# Fitting a minibinder to an AMP-binding enzyme domain

A tryptophan, with its broad double ring and hydrogen-bonding NH, marks our site on the C-terminal domain of a bilaterian AMP-binding enzyme. All structures and binding effects below are a prediction model's estimates, not measurements.

Target: MLKVDYHDAVFVVGALDETLILRGMRYHPIDIENSVMRAHKRIAECAVFTWTNLLVVVAELDGPETEALDLVALITNTVLEEHHLIVGIVVIADPGTVPINSRGEKQRMHLRDGFLADQLDPIYVAYNM

Starting binder, 74 residues: SMFERTKRFANRFLEEVKDNIKEQIVAIRYLIKHLRFQRRMAKQSSSGSKSEIRELDESLAYLEEALKELKKQQ

In silico complex, binder last:
Amino acid sequence: MLKVDYHDAVFVVGALDETLILRGMRYHPIDIENSVMRAHKRIAECAVFTWTNLLVVVAELDGPETEALDLVALITNTVLEEHHLIVGIVVIADPGTVPINSRGEKQRMHLRDGFLADQLDPIYVAYNM
Amino acid sequence: SMFERTKRFANRFLEEVKDNIKEQIVAIRYLIKHLRFQRRMAKQSSSGSKSEIRELDESLAYLEEALKELKKQQ
Repeated sequence: MLKVDYHDAVFVVGALDETLILRGMRYHPIDIENSVMRAHKRIAECAVFTWTNLLVVVAELDGPETEALDLVALITNTVLEEHHLIVGIVVIADPGTVPINSRGEKQRMHLRDGFLADQLDPIYVAYNM
Repeated sequence: SMFERTKRFANRFLEEVKDNIKEQIVAIRYLIKHLRFQRRMAKQSSSGSKSEIRELDESLAYLEEALKELKKQQ
């Protein structure tokens, strides 16, 4: 019978969707997302994930698309100030872009899959170059 | 210059995901979308400079060629 380290095996399986790893440090997506949500009233929803060691922030803009550029700056400054994290990519999208199940849980891996498949159809994508 | 920054950024991206051609293609496509948005804004602005648009066009041409080469590897 194969013995598994119950602490590590259980936590790894149960925490993978709830933990970001950036430069070897662990972060909780919800903490970053809540900071972004508090920063501006027109952000209808926010979800974060990592790709290629970049922090990707997807924010739903409930407002005119002309606000997208200002929202990018606000998001990147907020995350830097509150979490000391450099946002690599900001995706400004229409409301409803972040998948949420019937229990109100964000489906961050489904969102990431959609982003990597070029299926989100965002208002704007900003690279922090 | 914008072209040199774009080239450096794209090459860094492609190196970071060198084992995944599909993700390389996605990275370049989103970067193209990013620059096309900037180009559209520059053309609509009465203060948009011809040199800015030319650098955006050079950067886009580079990325579109890179995308074409990546798709051949698919």

The binder's second helix runs past that tryptophan, Trp51, past the target's Phe115, Leu116 and Asp118, and along its Tyr124–Tyr127 strand. The first helix adds Phe9 and Phe13.

Each variant mutates the incumbent, the best binder so far, and its mutations carry forward only if it does better. Residues numbered above 50 are the target's unless assigned to the binder.

## H34Q

Problem: What does H34Q do to binding?

Solution: It greatly enhances predicted binding. His34, in the second helix, hydrogen-bonds to the target's Val125 backbone and touches Ala126 and Tyr127. Gln34 lies along Tyr124, Val125 and Ala126 and bonds to the Tyr127 backbone, while the binder's Gln38 gains a bond to Tyr124. A flexible amide probably meets this strand's backbone more comfortably than a ring does. H34Q becomes the incumbent.

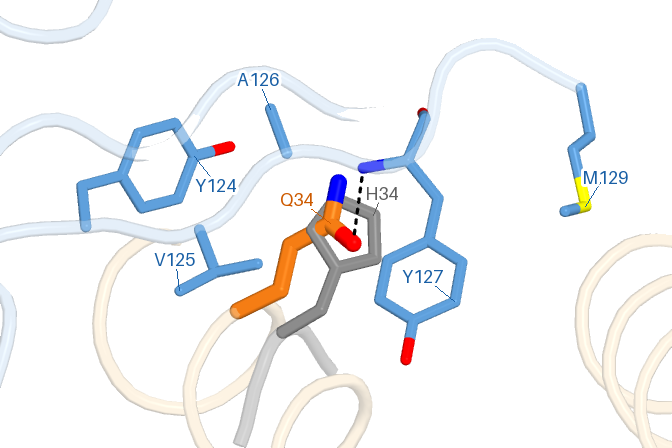
H34Q beside Tyr124–Tyr127 and Met129, with the old side chain gray, the new one orange and the target's residues blue. These views use one predicted model apiece and draw its polar contacts as dashes; only those that persist from model to model count as bonds in the text.

## E16R/L31I

Problem: Is the E16R/L31I variant a gain, a loss or neutral?

Solution: A large predicted loss. In the first helix, Glu16 only grazes the target's Thr52, whereas Arg16 bonds to its backbone and also reaches Leu54 and Met129. Ile31 sits closer against Tyr127 than Leu31 does. However, Gln34 trades its Tyr127 backbone bond for one to Tyr124, which may outweigh these additions.

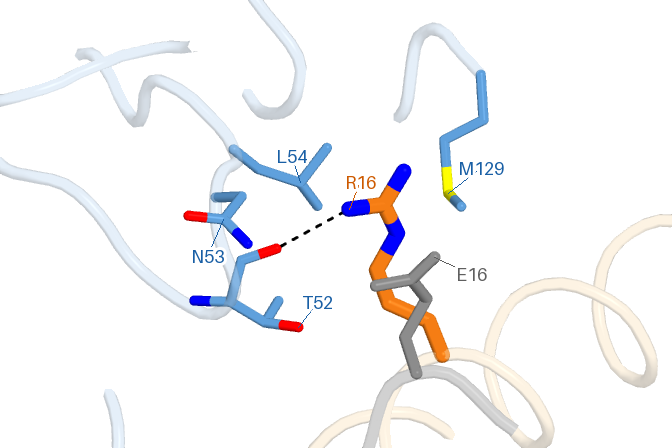
E16R with the target's Thr52, Asn53, Leu54 and Met129.

## E23I

Problem: Could E23I cost the binder some of its grip?

Solution: Yes, the modelled grip loosens. Glu23, early in the second helix, both rests against the target's Trp51 and hydrogen-bonds to it. Isoleucine keeps the touch but cannot accept a bond from the ring NH, the likely reason for the loss.

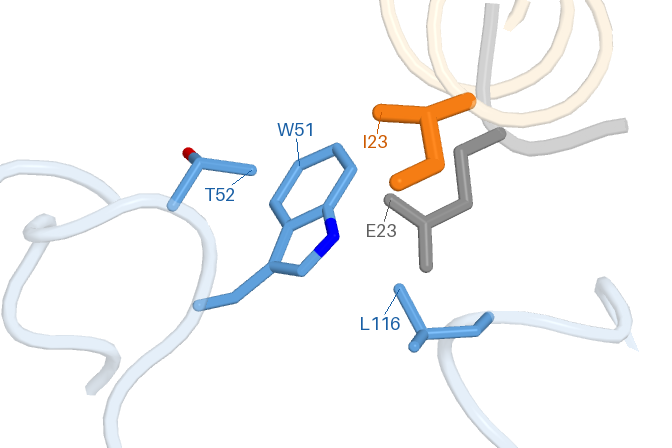
E23I with the target's Trp51, Thr52 and Leu116.

## E23L/Q34V

Problem: How does E23L/Q34V affect binding?

Solution: It severely impairs predicted binding, and the model cannot place the binder reliably. Neither replacement can form side-chain hydrogen bonds, so Glu23's link to Trp51 and Gln34's link to the Tyr127 backbone are presumably both forfeited.

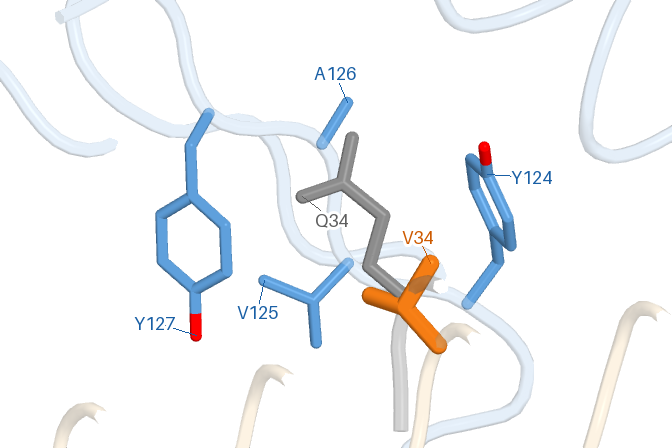
Q34V beside the target's Tyr124–Tyr127.

## V17L/A27Q

Problem: Does V17L/A27Q count as gain, loss or neutral?

Solution: A heavy loss, by prediction. Val17, in a binder loop, brushes Trp51 and Thr52; Leu17 leans on Trp51. Ala27 bonds to Tyr127 through its own backbone; Gln27 also bonds to Tyr127 and presses on Trp51. Meanwhile Glu23 loses Trp51 entirely, suggesting that the larger newcomers crowd it out.

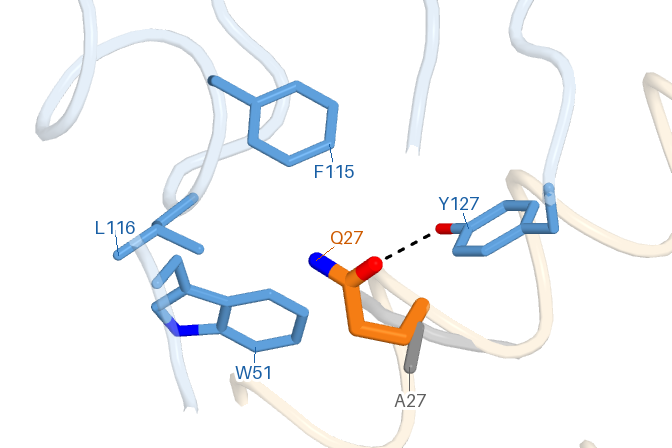
A27Q with the target's Trp51, Phe115, Leu116 and Tyr127.

## E23F/R40K

Problem: Might E23F/R40K weaken the binder's hold?

Solution: Yes, the computed hold weakens sharply. Lys40, late in the second helix, preserves Arg40's salt bridge with the target's Glu65. Phe23 touches Trp51 and Leu116 but lacks glutamate's hydrogen bond. That makes E23F the likelier culprit, though the pair cannot prove it.

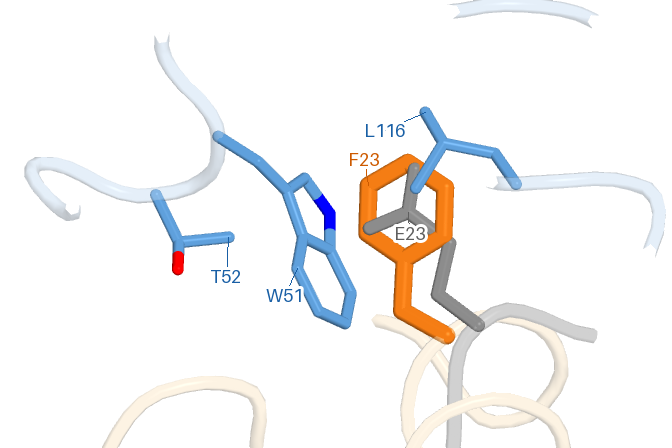
E23F with the target's Trp51, Thr52 and Leu116.

## K33N/E58K

Problem: What happens to binding with K33N/E58K?

Solution: Predicted binding improves, which the contacts do not explain. Asn33 gives up Lys33's salt bridge with the target's Asp118, and Tyr30 loses touch with Pro122. Position 58, in the binder's third helix, has no lasting target contact as either residue. The bridge appears dispensable, and both mutations join the incumbent.

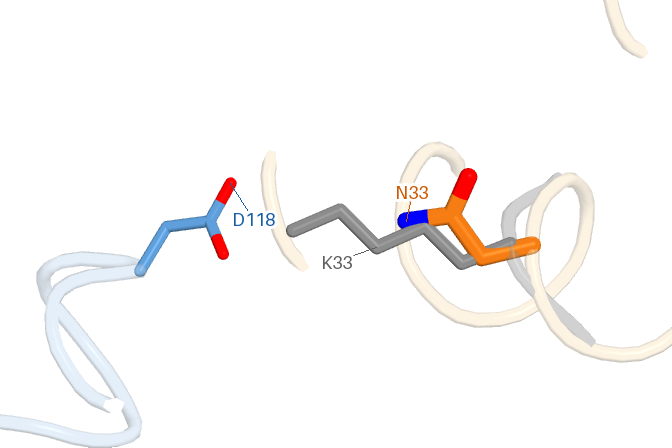
K33N with the target's Asp118.

## E23L

Problem: Gain, loss or neutral for E23L alone?

Solution: A large computed loss. Leu23 settles against the target's Leu116, abandoning both of Glu23's interactions with Trp51. Although Val26 gains contact with Asp118, nonpolar packing seems a poor substitute for a polar partner to the tryptophan.

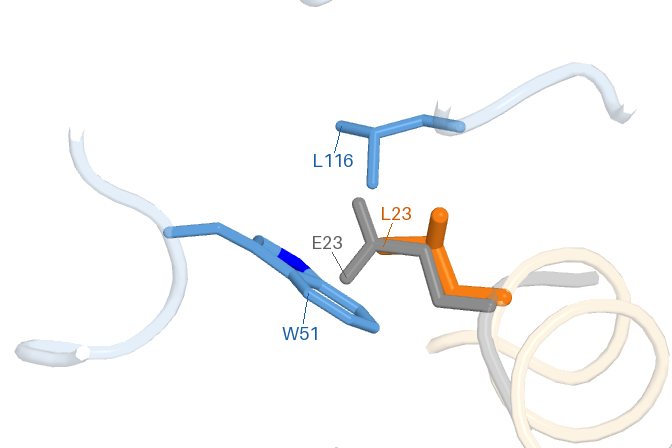
E23L with the target's Trp51 and Leu116.

## F13R/Y30H

Problem: Could F13R/Y30H loosen the grip?

Solution: Yes, the predicted grip loosens. Phe13 nestles among the target's Trp51, Leu54 and Tyr127; Arg13 keeps Leu54 and bonds to Thr52, but leaves both aromatic rings. His30 retains Tyr30's packing on Phe115, Val125 and Tyr127, while exchanging bonds to Asp118 and the Phe115 backbone for one to Tyr127. Ala27's backbone bond also disappears. Either mutation could be responsible.

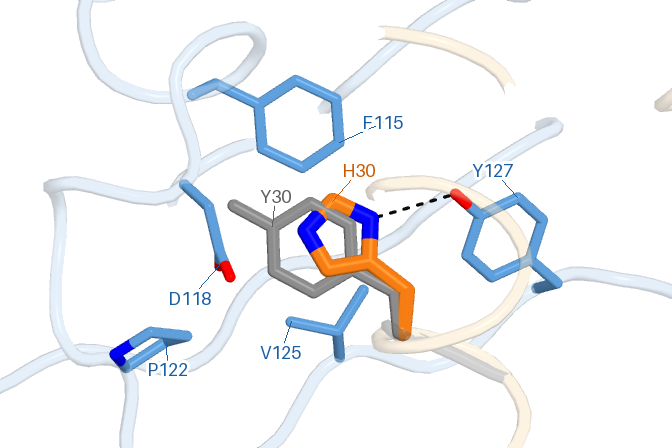
Y30H with the target's Phe115, Asp118, Pro122, Val125 and Tyr127.

## L31R/F37Y

Problem: What does L31R/F37Y do to binding?

Solution: It badly impairs predicted binding, leaving no trustworthy arrangement of the complex. In the incumbent, Leu31 lies against the target's Tyr127 and Met129, and Phe37 against Ala68, Leu69 and Tyr124. A charge or an added hydroxyl may suit these largely nonpolar spots poorly.

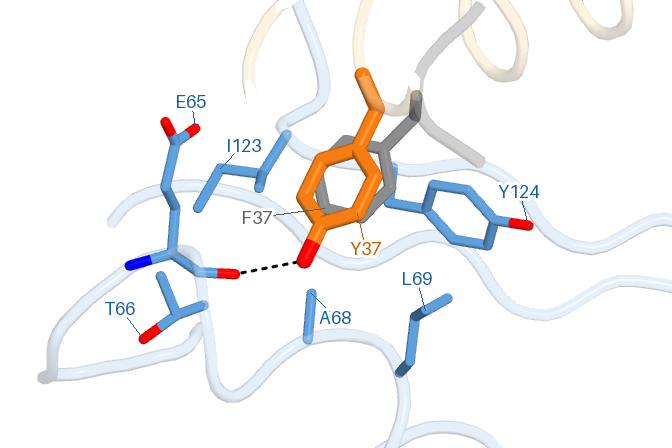
F37Y with the target's Glu65, Thr66, Ala68, Leu69, Ile123 and Tyr124.

## A27K/Q34F

Problem: Is A27K/Q34F a gain, a loss or neutral?

Solution: A major predicted loss, with the binder's position uncertain. Lysine puts a long, charged chain where little Ala27 fits by Trp51 and Tyr127. Phenylalanine cannot reproduce Gln34's bond to the target's backbone. Crowding, the missing bond or both could be at work.

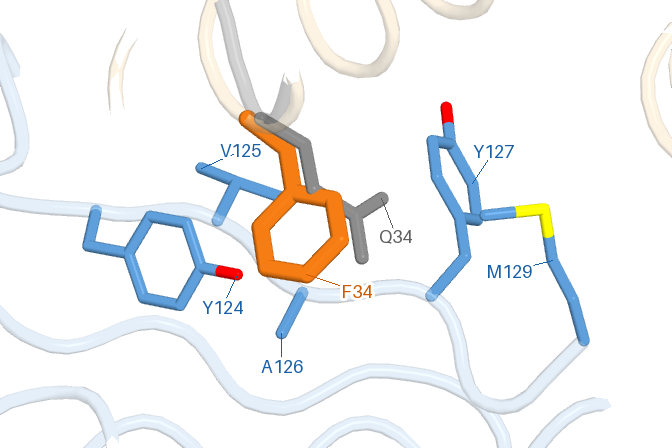
Q34F, laid onto the incumbent's pose, with the target's Tyr124–Tyr127 and Met129.

## Y30H/N33I

Problem: Could Y30H/N33I cost the binder some grip?

Solution: No, the modelled grip tightens. His30 again packs against Phe115, Val125 and Tyr127, replacing tyrosine's hydrogen bonds with one to Tyr127. Ile33 just brushes Val125, where Asn33 has no regular partner, and may also favor the helix more. Val26 gains Asp118, while Ala27 loses its backbone bond and Leu31 loses Met129.

Neither mutation earns sole credit, but the result casts suspicion on F13R in the earlier pairing. Both join the incumbent.

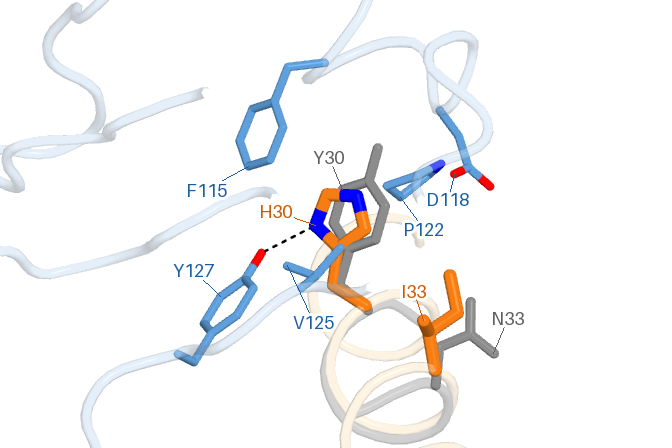
Y30H/N33I with the target's Phe115, Asp118, Pro122, Val125 and Tyr127.

## F9L/V26K

Problem: How does binding respond to F9L/V26K?

Solution: Predicted binding falls steeply, and no dependable pose emerges. Phe9 normally covers the target's Tyr127 and Met129, and leucine offers less surface. Val26 rests on Leu116 and Asp118; lysine might pair with the aspartate but brings charge beside the leucine. The two effects cannot be separated here.

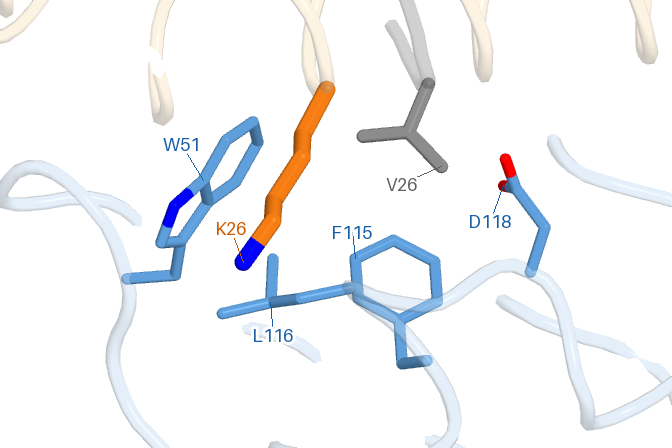
V26K with the target's Trp51, Phe115, Leu116 and Asp118.

## A27V

Problem: Which label fits A27V: gain, loss or neutral?

Solution: Loss, and a large one in the model. Ala27 now only skims Trp51 and Tyr127. Val27 presses on Trp51, and Val17 joins it, but Val26 loses Asp118 and Gln34 stops packing against Tyr127. Even this modest extra bulk seems to shift the helix, consistent with the glutamine and lysine variants.

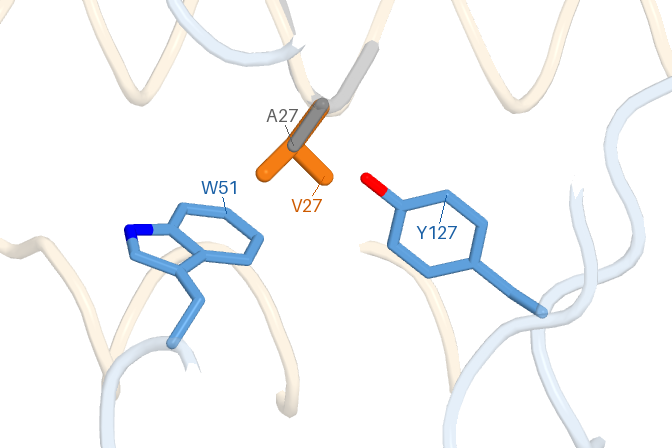
A27V with the target's Trp51 and Tyr127.

## Q38E

Problem: Might Q38E weaken the hold?

Solution: No, the predicted hold stays about the same. Like Gln38, Glu38 hydrogen-bonds to the target's Tyr124, probably because either can accept a bond from its hydroxyl. New packing of Glu38 on Tyr124 and Phe37 on Ile123 brings no clear benefit, so Gln38 stays.

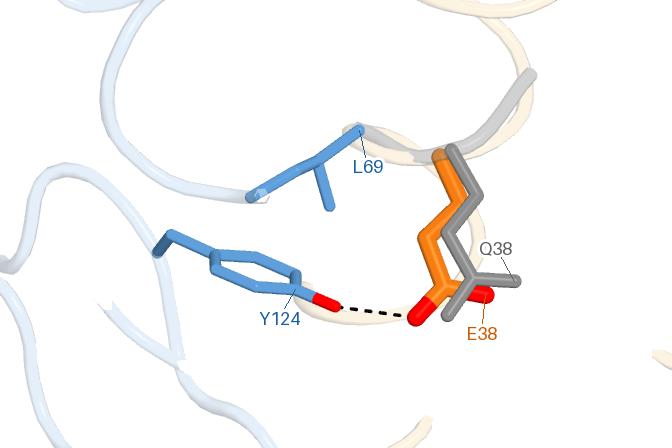
Q38E with the target's Leu69 and Tyr124.

## Q34L/F37G

Problem: What is the effect of Q34L/F37G on binding?

Solution: It strongly impairs predicted binding, and the model finds no convincing placement. Leucine cannot make Gln34's bond to the Tyr127 backbone. Glycine removes the ring lying against the target's Glu65, Ala68, Leu69 and Tyr124, and tends to destabilize helices. Either could undo this end of the interface.

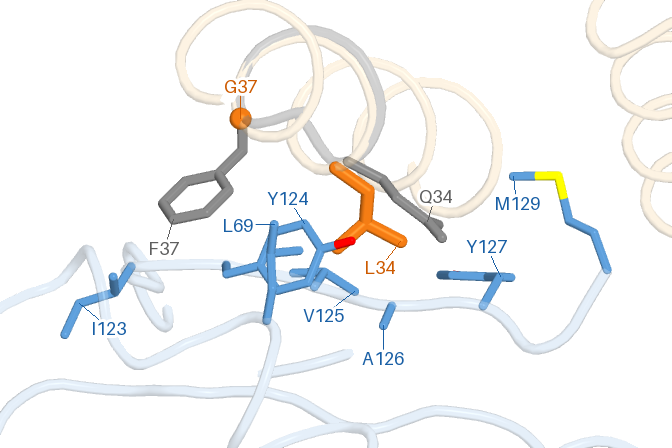
Q34L/F37G, laid onto the incumbent's pose, with the target's Leu69, Ile123–Tyr127 and Met129.

## Q38E/D57N

Problem: Is Q38E/D57N a gain, a loss or neutral?

Solution: Neutral, as computed. Glu38 again keeps glutamine's bond to Tyr124 and adds packing. The binder's position 57, in its third helix, makes no sustained target contact as aspartate or asparagine, so its charge seems to matter little. The incumbent stands.

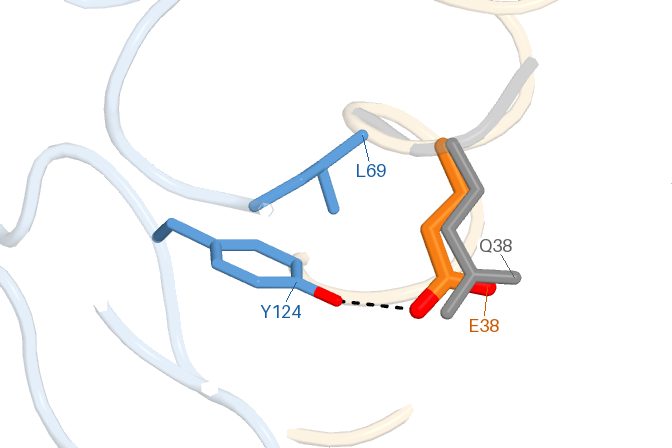
Q38E with the target's Leu69 and Tyr124.

## R29Y/F37R

Problem: Could R29Y/F37R loosen the grip?

Solution: Yes, the predicted grip loosens drastically, and the pose becomes unreliable. Tyrosine cannot maintain Arg29's salt bridge with the target's Asp118. Arg37 might reach Glu65, but it replaces Phe37's ring with a charge beside Ala68 and Leu69. Both are plausible causes.

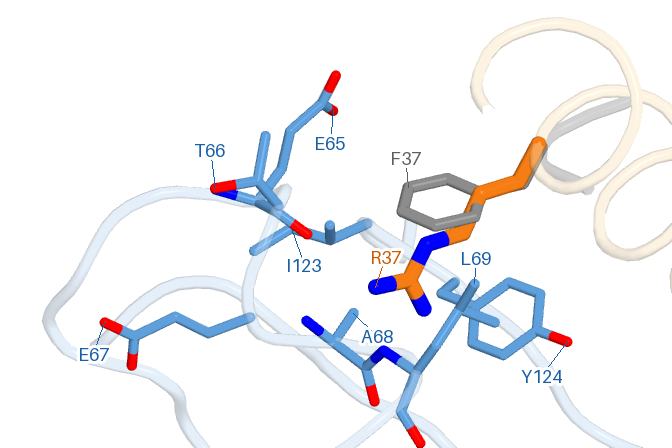
F37R, laid onto the incumbent's pose, with the target's Glu65–Leu69, Ile123 and Tyr124.

## E23Y/L35F

Problem: What does E23Y/L35F do to binding?

Solution: It greatly impairs predicted binding. Tyr23 touches Trp51 and Thr52 but, despite its hydroxyl, does not recover Glu23's hydrogen bond. Phe35 loses Leu35's faint contact with Met129. Elsewhere, Phe9 and Phe37 gain packing while Val26 and Gln34 lose some. The missing Trp51 bond is again a suspect.

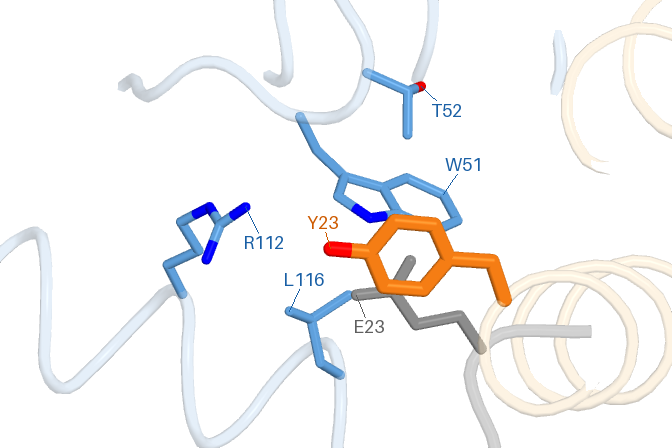
E23Y with the target's Trp51, Thr52, Arg112 and Leu116.

## What this target wants

The best design carries Y30H/K33I/H34Q/E58K. Its interface is modelled confidently, and its predicted binding is far better than the starting binder's.

Final binder: SMFERTKRFANRFLEEVKDNIKEQIVAIRHLIIQLRFQRRMAKQSSSGSKSEIRELDKSLAYLEEALKELKKQQ

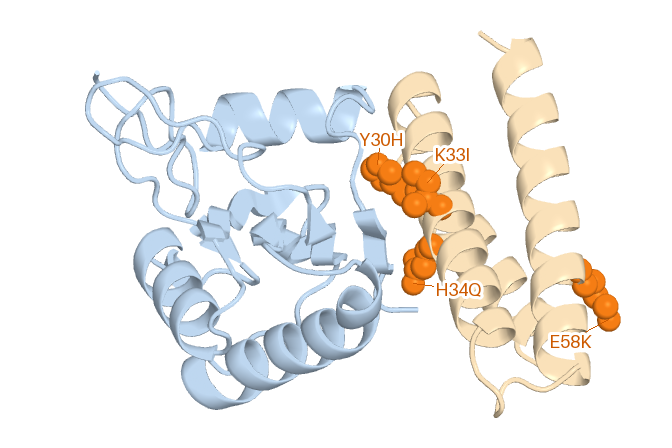
The final complex, with the target pale blue, the binder pale orange and side chains that differ from the start as orange spheres.

The predictions favor well-placed hydrogen bonds along the binder's second helix. Glutamine at 34, bonding to the target's Tyr127 backbone, gives the clearest improvement. Glutamate at 23 partners Trp51, and every replacement tried loses ground. Between them, position 27 does best as a small alanine.

Around these, the favored design sets Phe9, Phe13 and Leu31 against the target's Tyr127, with Phe13 also covering Trp51 and Leu54. Val26 meets Leu116, while Phe37 and Met41 meet Leu69. Arg29 and Arg40 form salt bridges with Asp118 and Glu65. The case for keeping these is less direct, since none is mutated alone.

Histidine at 30, against Phe115, Val125 and Tyr127, does well alongside Ile33, so position 33 appears to need no salt bridge. Position 38 accepts glutamine or glutamate as a partner for Tyr124.

The predictions argue against bulk at 27, against trading the hydrogen bonds at 23 and 34 for nonpolar contact and, more tentatively, against charges in the hydrophobic positions. Added contact tends not to help when it displaces a well-matched polar pair.